The target is an XRE family transcriptional regulator from Bacillales, possibly just one domain of it.

Target sequence: MPINGYPKFKSYLVEFGIRQEEVAEILGMSREKLNTILNGRRNADFSMSEIIVLADRFKWSPEDVDRIFFTQNVANMQR

Starting antibody Fv, with VH and VL each numbered sequentially: VH: EVQLQESGAELMKPGASVKISCKATGYDFTKHDMEWIKQRPGHSLEWIGEIVLRIGKLYYNEKVKGKVTFTADASSNTAYMQLSSLTSEDSAVYYCARRRIGLDYWGQGTTLTVSS VL: DIELTQSPATLSVTPGDSVSLSCRASQSVDRLLHWYQQKSHESPRLLIKYINNRASGIPSRFSGSGSGTDFTLSINSVETEDFGVYFCQQSSKMPYTFGGGTKLDIK

All structures and effects on binding described here are computed predictions, not laboratory measurements.

Trial 1. How does the starting design respond to VH D33E in CDR-H1 together with VL D30N/M94L in CDR-L1 and CDR-L3?

Prediction: It ranks higher, and all three changes are carried forward. VH Asp33 formed a salt bridge with target Lys59, whereas the longer Glu33 pairs with target Arg57. VL position 30 has no steady contact either way, and Leu94 gives up the marginal contact of Met94 with Lys59. VH Lys31 and VL Arg31 gain hydrogen bonds to the target backbone at Glu15 and Glu25 respectively, while VL Leu32 leaves target Asp56. The new salt bridge may help, but the credit cannot be divided.

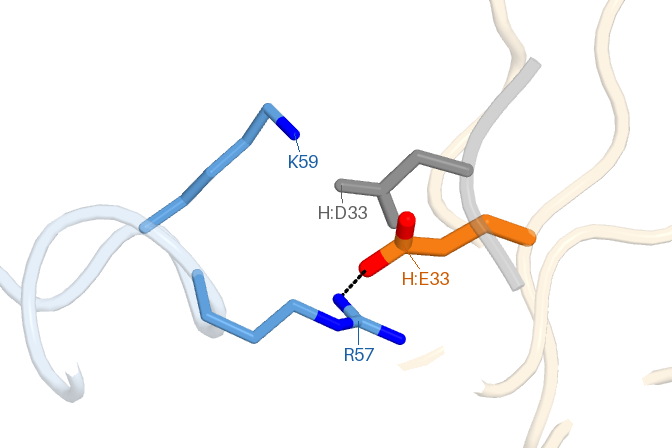
VH D33E near target Arg57 and Lys59, with the old side chain gray, the new one orange and target residues blue. The close-ups each come from a single predicted structure, whose polar contacts are dashed; the discussion ignores those that don't recur across predictions.

Trial 2. What does VH K31R, in CDR-H1, do to the best design so far?

Prediction: The ranking is about the same, and Lys31 stays. Lysine packs against target Phe16 and hydrogen-bonds to the Glu15 backbone. Arginine keeps Phe16 and trades the bond for contact with Gly17, while VH Arg54 loses its packing on target Phe58. Either long, basic side chain seems to suit this spot.

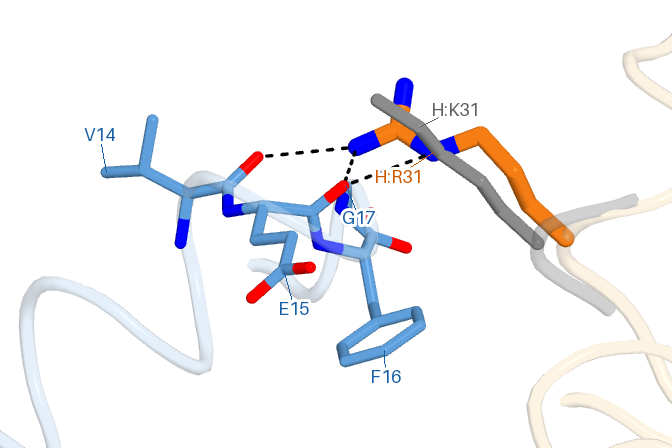
VH K31R beside target Val14, Glu15, Phe16 and Gly17.

Trial 3. What is the effect of the framework change VL K49R?

Prediction: The modelled interaction is essentially unchanged, so the change is not kept. Both residues form a salt bridge with target Glu25, suggesting that the charge counts for more than the shape of the group carrying it.

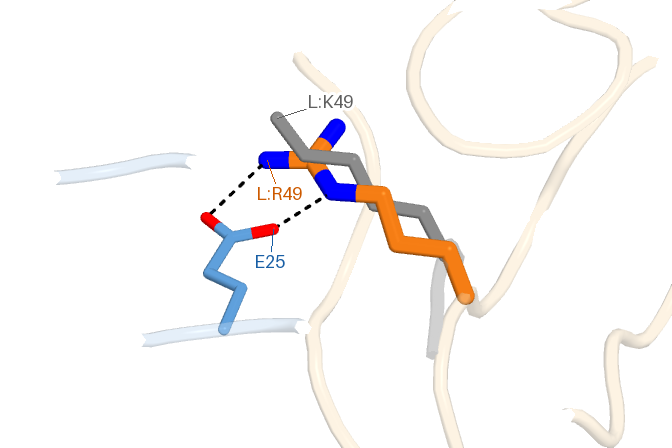
VL K49R next to target Glu25.

Trial 4. How does the design fare with VL Y96F, in CDR-L3?

Prediction: It ranks far lower, and Tyr96 is retained. Tyrosine hydrogen-bonds to target Lys59. Phenylalanine keeps the ring but lacks the hydroxyl, and the variant has no reliable modelled position on the target. That hydroxyl probably helps hold the lysine's charged tip.

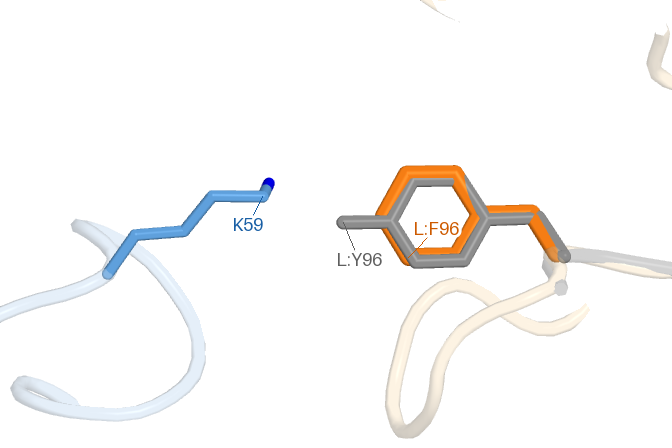
VL Y96F near target Lys59, with the variant laid onto the earlier design's pose.

Trial 5. What follows from VH E33A, in CDR-H1?

Prediction: The modelled interaction gets much weaker, and the change is dropped. Alanine has neither the reach nor the charge to replace the salt bridge from Glu33 to target Arg57, and the complex becomes uncertain. An acid appears important here, facing the target's basic Arg57 and Lys59.

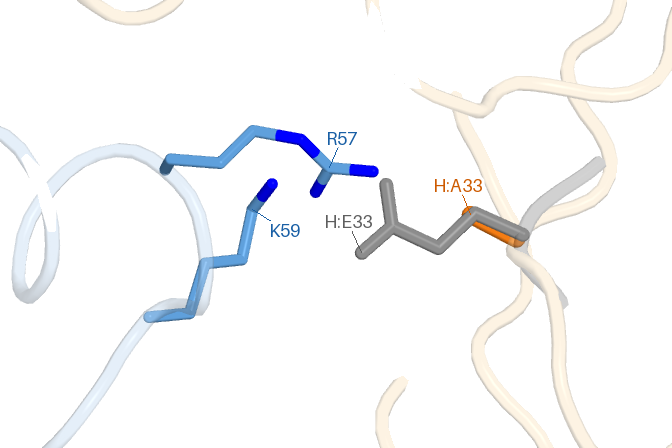
VH E33A near target Arg57 and Lys59, superimposed on the earlier design's pose.

Trial 6. Where does VH Y59V, in CDR-H2, leave the design?

Prediction: It ranks far lower, so the tyrosine stays. VH Tyr59 packs against target Lys59, and with valine no dependable binding arrangement emerges. A broad aromatic ring can lie along a lysine side chain, which the short, branched valine probably cannot reach.

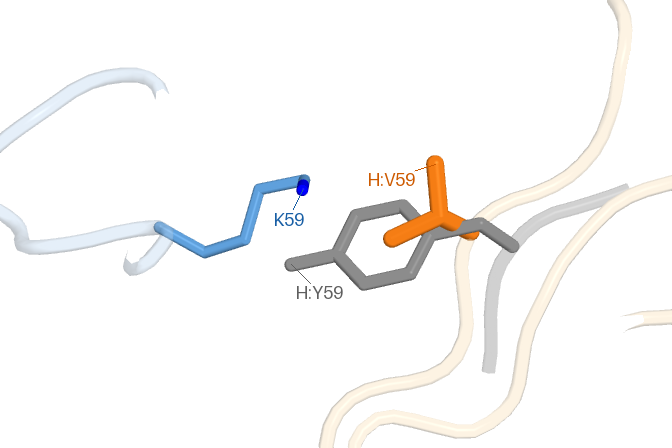
VH Y59V beside target Lys59.

Trial 7. What happens with VH E33W/R54F, in CDR-H1 and CDR-H2, plus VL N53Q in CDR-L2?

Prediction: The modelled interaction gets weaker, and none of the changes is kept. The new complex is too uncertain to assign contacts. Tryptophan removes the acid that paired with target Arg57. Phenylalanine cannot reproduce the hydrogen bonds from VH Arg54 to target Tyr12 and the Phe58 backbone, and VL Asn53 had rested against target Glu25. Losing the acid fits trial 5, though any of the three changes could contribute.

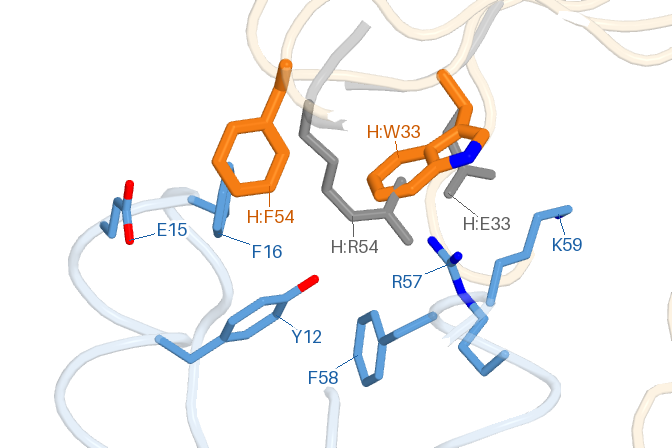
VH E33W/R54F laid onto the earlier design's pose, with target Tyr12, Glu15, Phe16, Arg57, Phe58 and Lys59.

Trial 8. How does VL S91D, in CDR-L3, compare with the best design so far?

Prediction: It ranks higher and is carried forward. Neither serine nor aspartate makes a steady target contact, but nearby VL Lys93 gains a salt bridge with target Asp56. The benefit may be indirect, through the shape or charge of the loop.

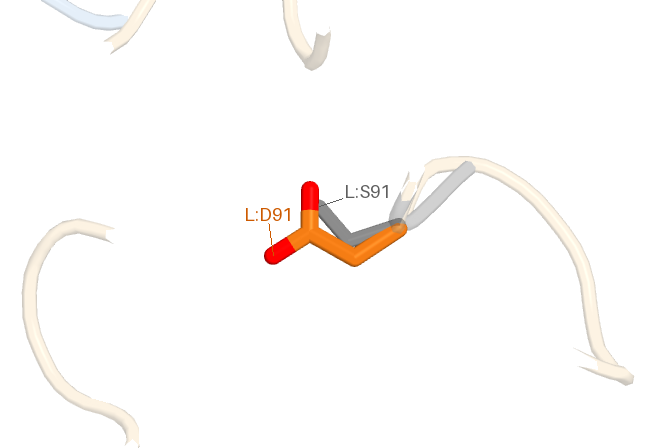
VL S91D, with no target residue close enough to be drawn.

Trial 9. What comes of VH K31R/R100Q, in CDR-H1 and CDR-H3, combined with VL Y96L in CDR-L3?

Prediction: The design ranks far lower, and the set is discarded. No trustworthy placement on the target is found. VH Arg100 had packed against target Glu22 and used its backbone to hydrogen-bond to Arg57, and glutamine removes its positive charge beside that acid. Leucine cannot make the bond from VL Tyr96 to target Lys59. Since K31R alone was tolerated earlier, the other two changes are the likelier causes.

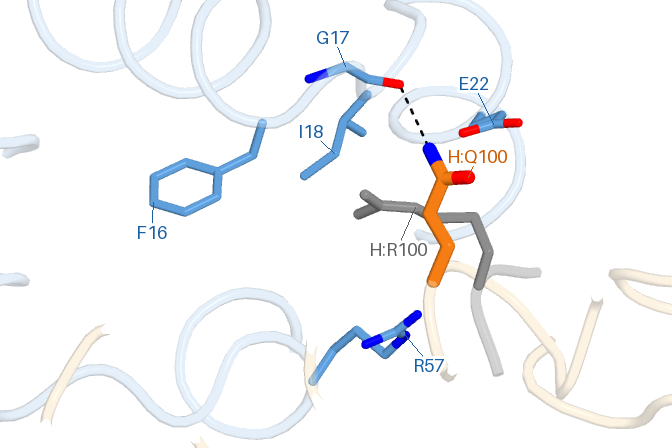
VH R100Q with target Phe16, Gly17, Ile18, Glu22 and Arg57.

Trial 10. What does VH R99K do in CDR-H3?

Prediction: The ranking holds about level, and Arg99 remains. Arginine packs against target Arg57 while sitting close to the like charges of Arg57 and Lys59. Lysine loses the packing and keeps the positive charge, so any repulsion probably persists.

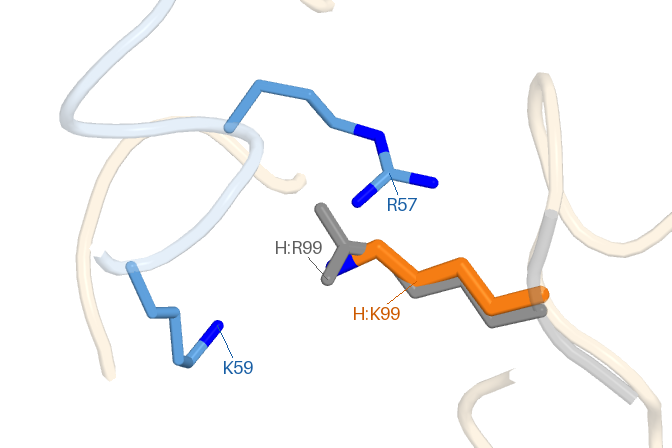
VH R99K near target Arg57 and Lys59.

Trial 11. How does the design respond to VH I101S, in CDR-H3?

Prediction: The modelled interaction gets much stronger, and Ser101 joins the best design so far. Isoleucine packed against target Glu22, whereas serine hydrogen-bonds to it. A small polar residue plausibly suits a carboxylate better than a bulky hydrophobic one does. The gain comes despite lost contacts between VL Asn30 and target Val53, VL Arg31 and the target Ile26 backbone, and VL Tyr50 and target Arg57.

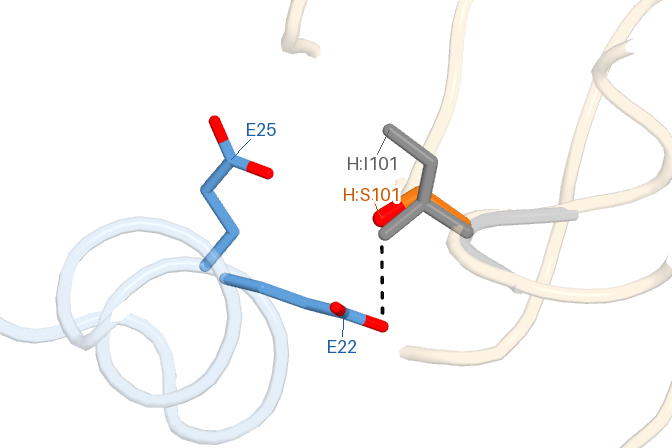
VH I101S beside target Glu22 and Glu25.

Trial 12. What results from VH V52E in CDR-H2 with VL R31Y/Y50H in CDR-L1 and CDR-L2?

Prediction: This variant ranks far lower and is set aside. VH Val52 packed against target Lys59, but glutamate only grazes it despite the opposite charge. VH Ile55 also loses contact with Lys59, although VH Glu33 gains a salt bridge to it. VL Tyr31 still touches target Leu27 and Gly28 but lacks arginine's Ile26 contact and its bond to the Glu25 backbone. VL His50 hydrogen-bonds to target Glu25 instead of Glu22. Poorer packing around Lys59 and the lost backbone bond are both plausible causes.

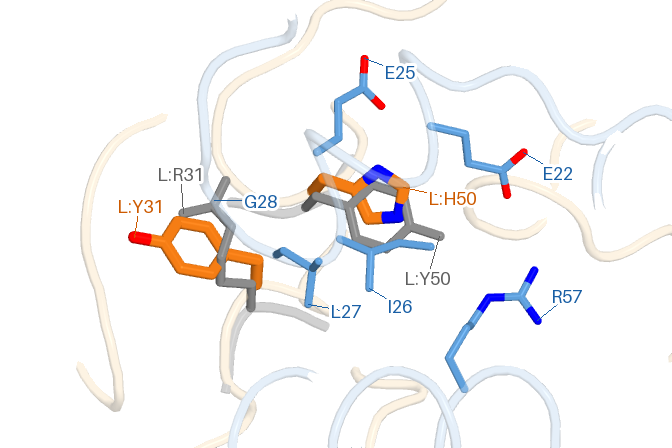
VL R31Y/Y50H with target Glu22, Glu25, Ile26, Leu27, Gly28 and Arg57.

Trial 13. What is the effect of VL N53V, in CDR-L2?

Prediction: There is little difference in rank, and Asn53 stays. Both side chains pack against target Glu25, so this contact does not seem to need a polar group.

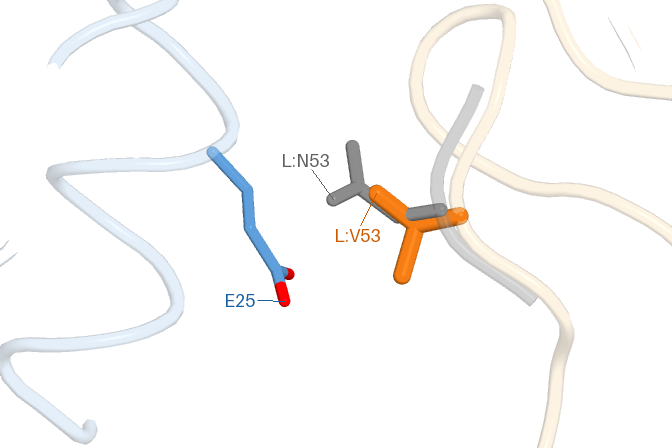
VL N53V next to target Glu25.

Trial 14. How does VL Y50H, in CDR-L2, fare on its own?

Prediction: The modelled interaction stays about as strong, and Tyr50 is retained. Histidine keeps the packing on target Glu25 and Ile26, leaves Glu22 and hydrogen-bonds to Glu25 instead. The drop in trial 12 therefore probably involved the other changes. VH Ser101 also loses its bond to Glu22 here, so that bond alone may not explain the gain in trial 11.

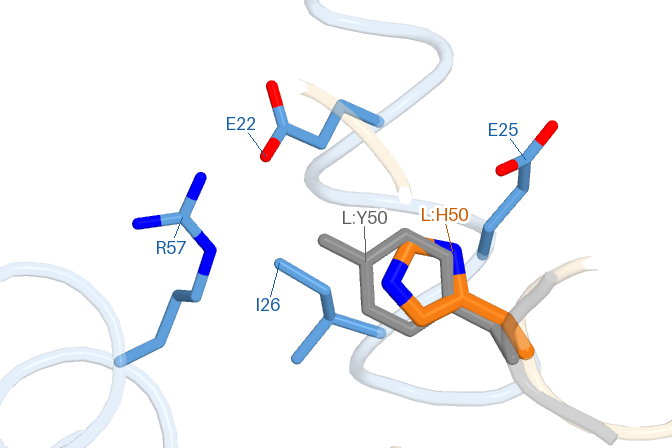
VL Y50H with target Glu22, Glu25, Ile26 and Arg57.

Trial 15. What happens with VL L32G/K49R/K93I, spanning CDR-L1, the framework and CDR-L3?

Prediction: The design ranks lower, and the changes are not kept. Glycine loses the packing of VL Leu32 against target Arg57, and isoleucine removes the salt bridge from VL Lys93 to target Asp56. VL Arg49 pairs with target Glu21 as well as Glu25, but this evidently does not compensate. As K49R was neutral earlier, the changes at 32 and 93 are the likelier causes, singly or together.

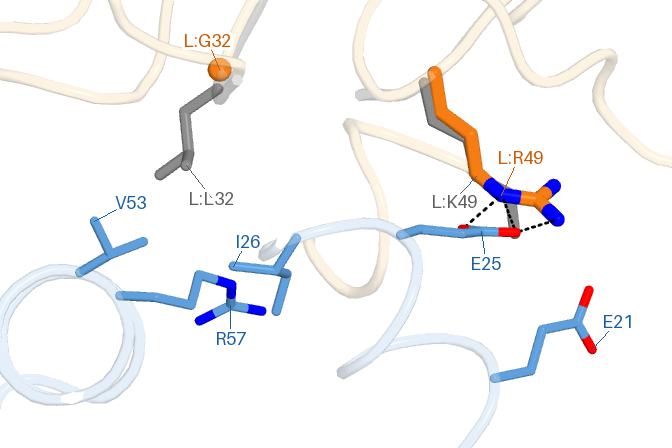
VL L32G/K49R with target Glu21, Glu25, Ile26, Val53 and Arg57.

Trial 16. What does VL Y96L, in CDR-L3, do by itself?

Prediction: The modelled interaction gets weaker, so Tyr96 stays. The hydrogen bond to target Lys59 disappears, and leucine makes no steady contact in its place. Both phenylalanine and leucine fall short here, which points to the tyrosine hydroxyl.

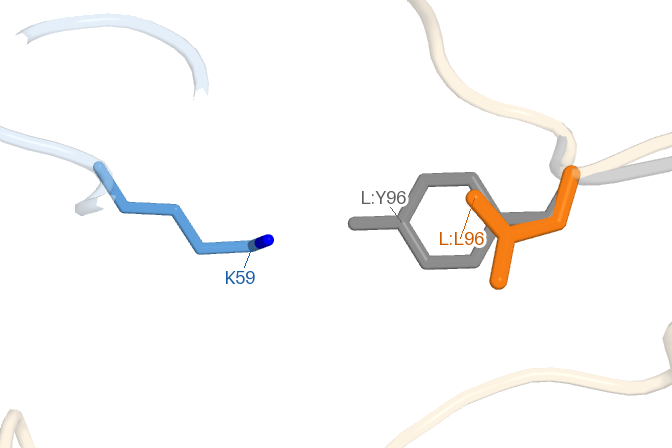
VL Y96L near target Lys59.

The best design overall comes from trial 11 and carries VH D33E/I101S and VL D30N/S91D/M94L. It ranks far higher than the starting design, and its interface is predicted with confidence.

Final sequence: VH: EVQLQESGAELMKPGASVKISCKATGYDFTKHEMEWIKQRPGHSLEWIGEIVLRIGKLYYNEKVKGKVTFTADASSNTAYMQLSSLTSEDSAVYYCARRRSGLDYWGQGTTLTVSS VL: DIELTQSPATLSVTPGDSVSLSCRASQSVNRLLHWYQQKSHESPRLLIKYINNRASGIPSRFSGSGSGTDFTLSINSVETEDFGVYFCQQDSKLPYTFGGGTKLDIK

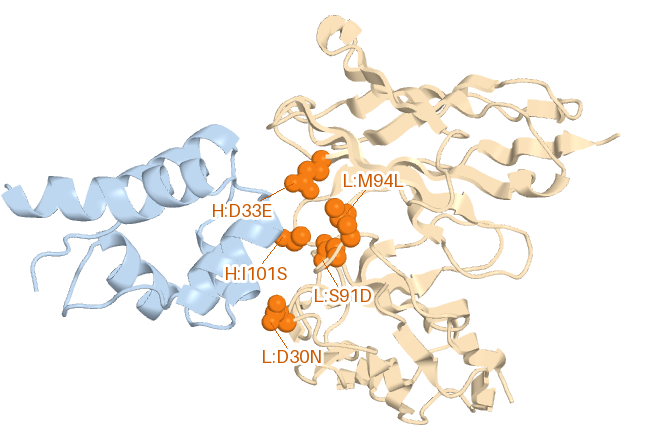
The whole final complex, with the target pale blue, the binder pale orange and side chains that differ from the start as orange spheres.

The predictions favor a binder that meets the target's basic Arg57 and Lys59 with acids at VH 33 and 50. Lys59 also wants packing, supplied by VH Val52, Ile55 and especially Tyr59, and a hydrogen bond from VL Tyr96. Nearby, VL Leu32 rests against target Arg57 and VL Lys93 pairs with target Asp56, a bridge that appears with aspartate at VL 91.

Along the target's acidic Glu22 and Glu25, the predictions favor a small polar residue at VH 101, lysine or arginine at VL 49, and a hydrogen-bonding ring at VL 50. Long basic residues at VH 31, 54 and 100 and VL 31 reach the target backbone, though only VH 31 was varied alone. VL 53 accepts either asparagine or valine.

The changes to avoid are removing the acid at VH 33, shrinking VH Tyr59 to valine, losing the hydroxyl at VL 96, and placing bulky, hydrophobic isoleucine at VH 101 against the target's acidic surface.